Side-chain changes in a minibinder against an OsmC family protein

Target, an OsmC family protein from Lactobacillales: MELIEDENGLELVHRNGNWVIKKEVGFSPVQTMVASVAACSTYVYQSVLENSNIAYQLHGVEFDYETASEGTVHPVTKINIQFKVTIDEGARERATRGLKLIAKHCPVIQSLADSVVVEEILVFS

Starting binder, 67 residues: DNDFLKHMSRKQQIEWFQRMIIVDIELITDLIEHAKNQGKGTPLQKDVIKSLIQQIIELTEEIIELL

The two are predicted to dock like this:
Amino acid sequence: MELIEDENGLELVHRNGNWVIKKEVGFSPVQTMVASVAACSTYVYQSVLENSNIAYQLHGVEFDYETASEGTVHPVTKINIQFKVTIDEGARERATRGLKLIAKHCPVIQSLADSVVVEEILVFS
Amino acid sequence: DNDFLKHMSRKQQIEWFQRMIIVDIELITDLIEHAKNQGKGTPLQKDVIKSLIQQIIELTEEIIELL
């Protein structure tokens, strides 16, 4: 993997298009880290639903994060993830319970400091 | 966190934990059936089943503490 520096800032090199890792031009380093948590969580959750024979349609994943107000560094303390889904009424309780399985099976979440809280919710349509 | 449980009686909390155990067992059953239909379980499926077993243990321990 390679970072190059140019007029856009640091770019993560990829054959399908580089990622600009600079706030406002692209995504900041912290934003990229949080997006990796959301993406990994989504892939794990989809695998849980599929292996549990729960039919679903994923319409989008919205997420945000919070940082420590104290200190000089202000690390991420919380990541909030919303899965926007269509799931049949009869499967919704199992689907909601399935959210509890994400963290232990997500390598990105498992690489975070224990102080970082990751919360996942479903938004049904 | 379990803020919604604070508004439940002891009996209601026990019933909630019992229901969560039932849902976890349903998920285990679905995961096993899916793995059987594939002819072989994947590492992820096996690990998720183990996680559900651990959750059932923890839910049962919560019930015991309320008895």

The site spans two helical stretches of the target, the largely polar S47 to S52 and the mostly basic E93 to H105, plus the loop around I54. The binder meets them with its second and third helices. All structures and shifts in binding described here are computed predictions, unconfirmed by measurement. Each mutant is made from, and compared with, the best design so far.

The first mutant combines V48L and L59D in helix 3. Binder V48 rests against target L101 and H105, while L59 only grazes target R97. Predicted affinity increases greatly, and both changes are kept. L48 also reaches target V48, and D59 forms a salt bridge with R97. Fuller hydrophobic packing and charge complementarity probably contribute, in unknown shares.

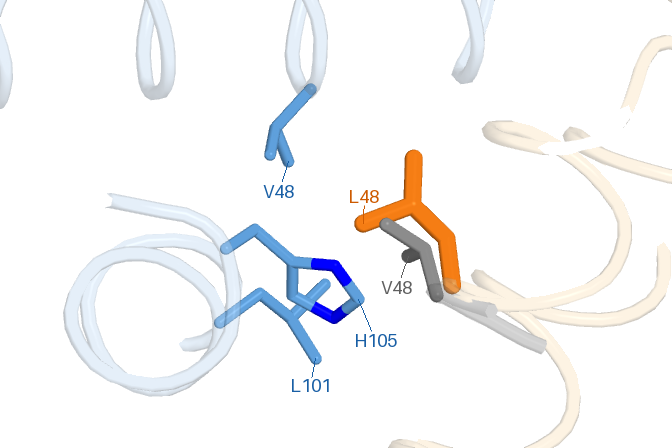
Binder V48L, with the old side chain gray, the new one orange, and target V48, L101 and H105 blue. The close-ups each come from a single predicted structure, whose polar contacts are dashed; the discussion ignores those that don't recur across predictions.

L27T and E33S alter helix 2, where L27 lies against target R94 and R97 and E33 brushes target N53. The mutant ranks far lower. T27 hydrogen bonds to R94 but gives up the packing, and S33 has no lasting contact. Threonine may be too short to cover the arginines' aliphatic stems.

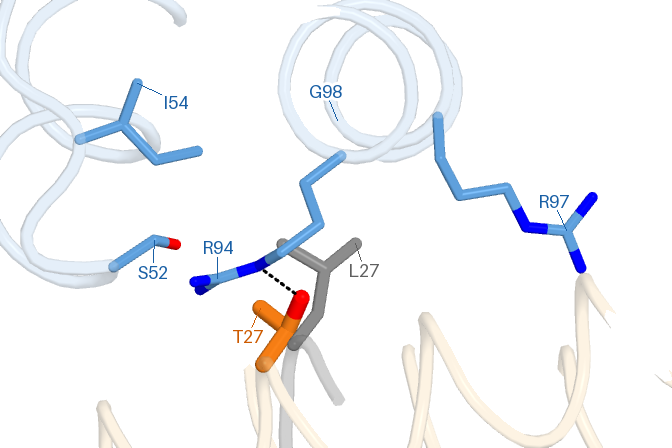
L27T among target S52, I54, R94, R97 and G98.

D1E changes a loop residue paired with target K100, and V23T a helix 2 residue nestled among target E93, R94 and R97. The calculation disfavors the pair. E1 loses the salt bridge and merely skims target E119. T23 retains the valine's contacts, but may pay a price for burying a hydroxyl.

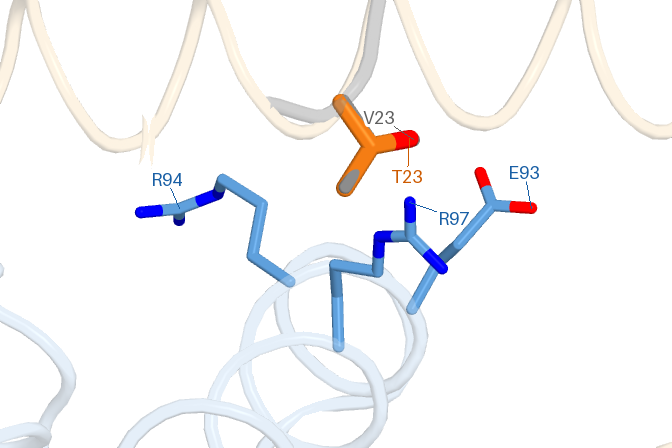
V23T beside target E93, R94 and R97.

L27H replaces the leucine on target R94 and R97, while S51W replaces a helix 3 serine hydrogen bonded to target H105. Predicted affinity decreases sharply. The binder cannot be placed reliably, so contacts offer no explanation.

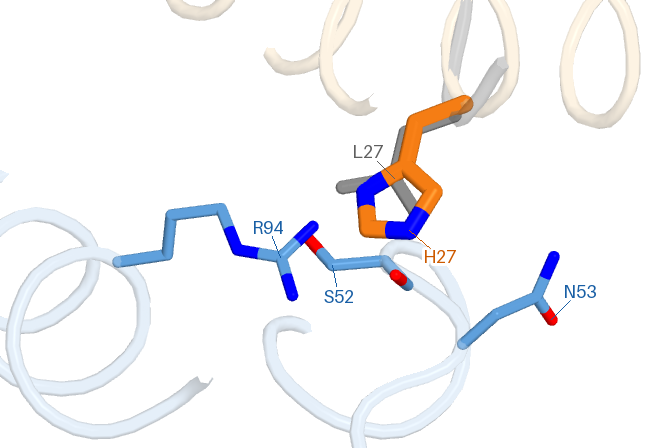
L27H near target S52, N53 and R94, with the old binder overlaid on the new pose.

In the next mutant, L31T alters a helix 2 contact with target N51, and Q55W a helix 3 contact with target R97. It scores far below the best design so far. W55 spreads over target R97, K100 and L101, but T31 hardly reaches N51, and binder L52 loses L101. Lost packing at 31 or crowding by tryptophan could be responsible.

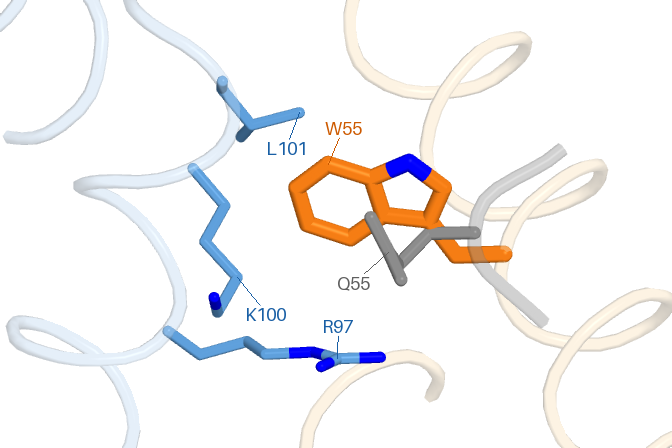
Q55W with target R97, K100 and L101.

M20W and L48Q replace a helix 2 methionine on target R97 and the leucine against target V48, L101 and H105. Together they are predicted to weaken binding greatly. W20 adds target E93, while Q48 hydrogen bonds to target S47 and N51 but leaves L101. The new polar bonds may be poor compensation for hydrophobic contact.

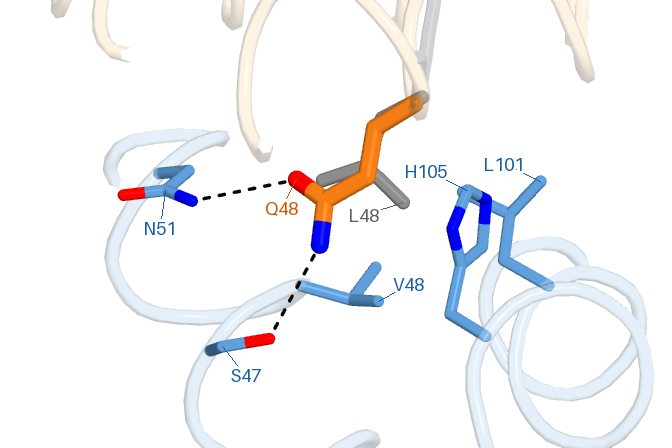
L48Q among target S47, V48, N51, L101 and H105.

E33F and L52Y put aromatic rings where binder E33 skims target N53 and binder L52 meets target L101. This mutant is strongly disfavored. F33 finds no stable partner, Y52 still touches L101, and binder H34 loses N53. Tyrosine may be too large or polar here, though the contacts do not clearly explain so large a drop.

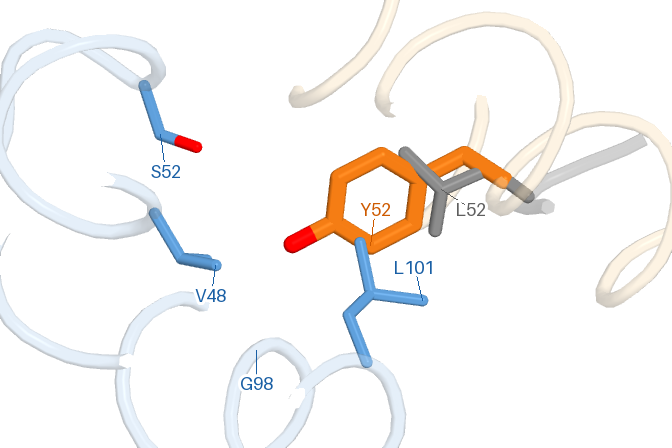
L52Y near target V48, S52, G98 and L101.

L31I reshapes the leucine against target N51, and D47S shortens a helix 3 residue that scarcely reaches target H105. The mutant ranks higher, and both changes are carried forward. I31 stays on N51, while binder S47 takes over the hydrogen bond to H105 from binder S51. Binder L44 also settles against H105, so a better fit around this histidine is one possible cause.

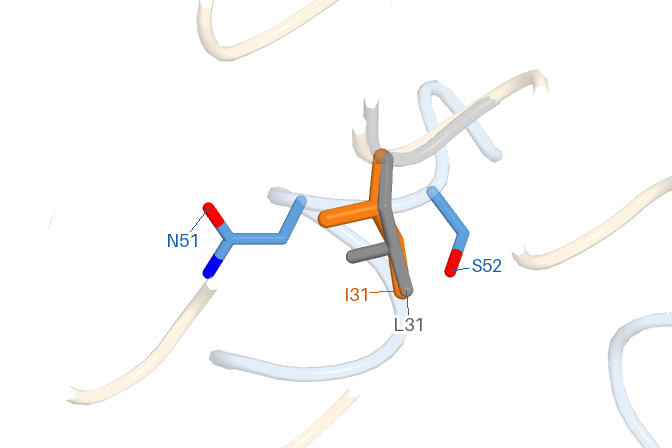
L31I beside target N51 and S52.

H34K and Q55M follow. H34, in helix 2, contacts target N51 and hydrogen bonds to target N53, while Q55 now leans on target K100. The pair is predicted to strengthen binding and is retained. K34 lies along target E50 and N51 and hydrogen bonds to the E50 backbone, and M55 spans target R97, K100 and L101. Lysine's reach and methionine's flexible, nonpolar chain may both help.

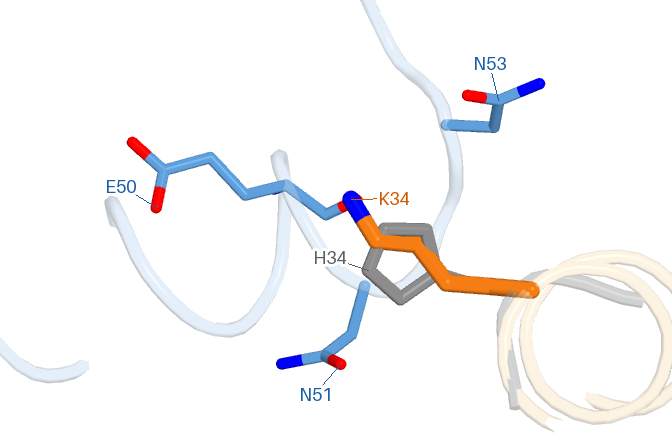
H34K with target E50, N51 and N53.

M8L changes a loop residue with no persistent target contact, and M20Q the methionine on target R97. Predicted affinity is essentially unchanged, and neither is adopted. L8 remains uninvolved and Q20 still rests on R97, suggesting that a neutral chain of similar length suffices.

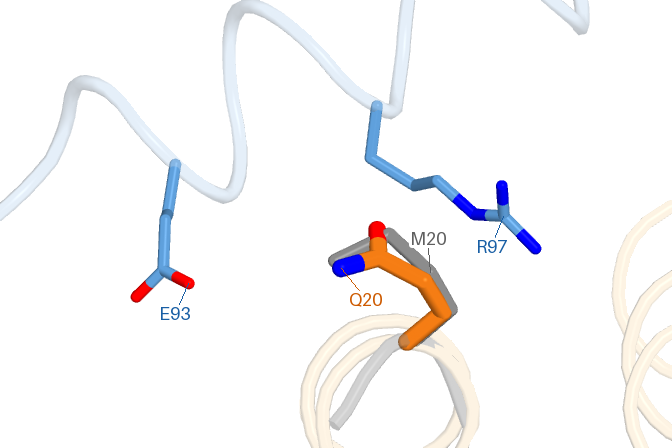
M20Q beside target E93 and R97.

Q45S and L48F both fall in helix 3. Q45 hydrogen bonds to target N51, and L48 now sits against target N51, L101 and H105. The mutant scores below the best design so far. F48 adds target S47 and V48, but S45 nearly loses N51, binder I31 leaves it, and binder L44 leaves H105. The missing hydrogen bond, or a ring that displaces its neighbors, may outweigh the added contact.

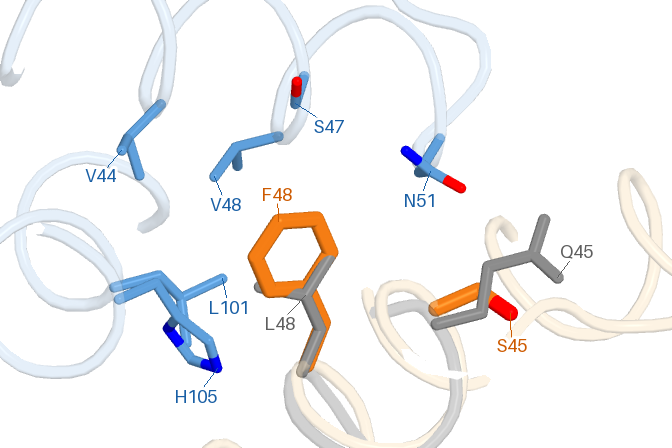
L48F and Q45S among target V44, S47, V48, N51, L101 and H105.

R19F and D59T replace residues that form salt bridges with target E93 and R97, respectively. Predicted affinity decreases. F19, in helix 2, still lies against E93, and T59 hydrogen bonds to R97. Neutral contacts are probably weaker substitutes for one or both charge pairs.

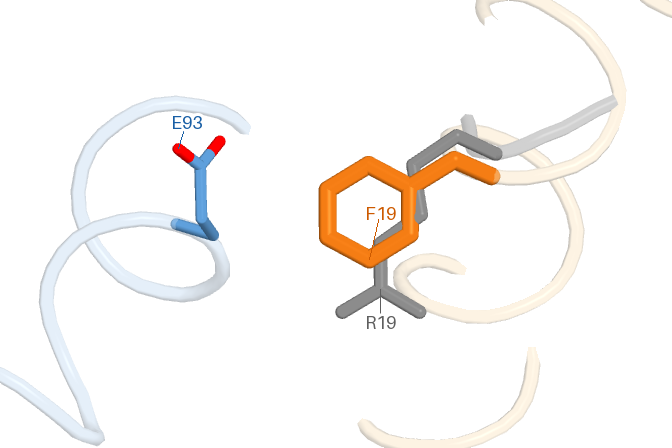
R19F beside target E93.

R19Q alters the same partner of target E93, and I31T the isoleucine on target N51. This combination ranks lower. Q19 hydrogen bonds to E93, T31 only brushes N51, and binder K34 loses its bond to the target E50 backbone. Either the missing charge or the smaller, more polar residue at 31 could account for the decline.

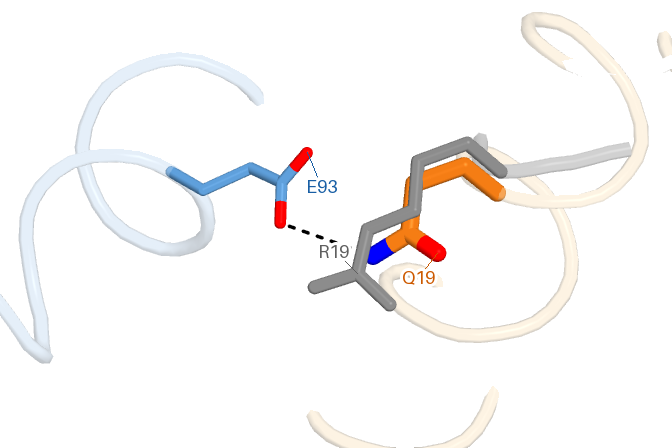
R19Q beside target E93.

M20E and M55E introduce acids where both methionines touch target R97 and M55 also covers target K100 and L101. The calculation strongly disfavors them. Each glutamate forms a salt bridge with R97, but the packing at 55 disappears. With binder D24 and D59 already near that arginine, additional acids may also repel one another.

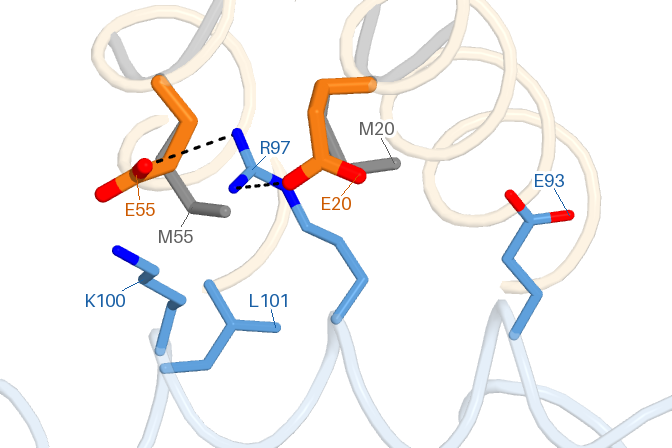
M55E and M20E with target E93, R97, K100 and L101.

R19T comes with D30W in helix 2. R19 pairs with target E93, while D30 pairs with target R94 and touches target S52. The changes are predicted to weaken binding. T19 scarcely reaches E93, and W30 lies across target S52, N53 and R94. The larger surface apparently fails to make up for the lost salt bridges.

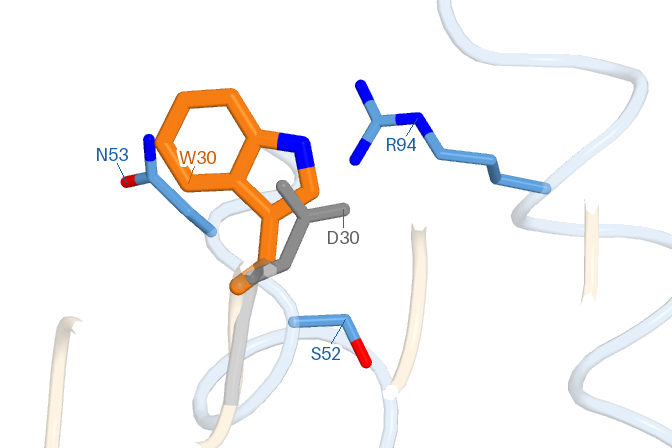
D30W with target S52, N53 and R94.

D1N neutralizes the partner of target K100, and L27I shifts the branch point of the side chain on target R94 and R97. The mutant ranks about the same and is not carried forward. N1 hydrogen bonds to target E119, and I27 keeps both arginines. Unless the effects cancel, the K100 salt bridge seems dispensable and either aliphatic isomer serves at 27.

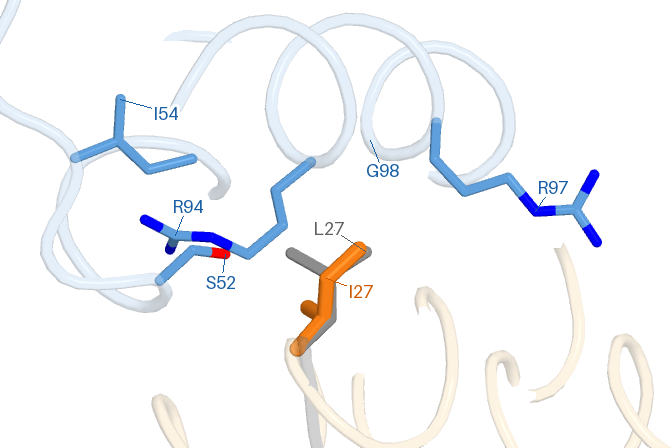
L27I among target S52, I54, R94, R97 and G98.

The best design overall carries L31I, H34K, D47S, V48L, Q55M and L59D. It ranks far higher than the start, and its interface is modelled with confidence.

Its sequence: DNDFLKHMSRKQQIEWFQRMIIVDIELITDIIEKAKNQGKGTPLQKSLIKSLIQMIIEDTEEIIELL

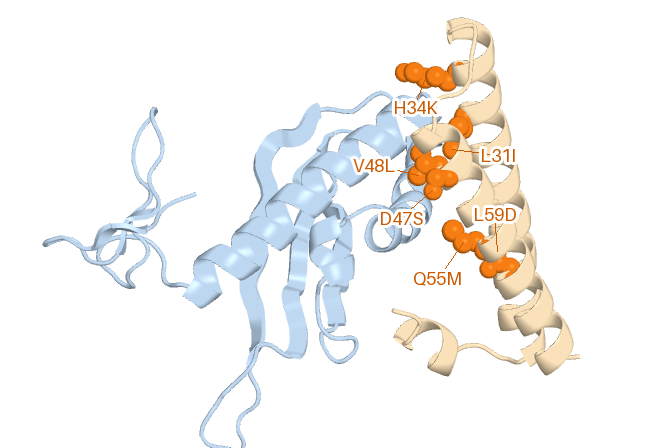
The whole complex, with the target pale blue, the binder pale orange and side chains that differ from the start as orange spheres.

Because the changes come in pairs, preferences at single positions remain inferences. The predictions favor a binder with a core of medium-sized nonpolar side chains: valine at 23 and leucine or isoleucine at 27 on target R94 and R97, isoleucine at 31 on target N51, and leucines at 48 and 52 with methionine at 55 around target L101. Around this core they favor complementary charges, with binder R19 facing target E93, D30 facing target R94, and D24 and D59 facing target R97. Hydrogen bonds from binder K34, Q45 and S47 to the target's E50 backbone, N51 and H105 complete the interface. Binder positions 1, 8 and 20 appear to tolerate conservative changes.

The calculations argue against polar residues at binder positions 23, 27, 31 and 48, aromatic rings at 48, 52 and 55, removing the charges at 19, 30 and 59, and crowding more acids around target R97. An added hydrogen bond or salt bridge is generally disfavored when it comes at the cost of nonpolar packing.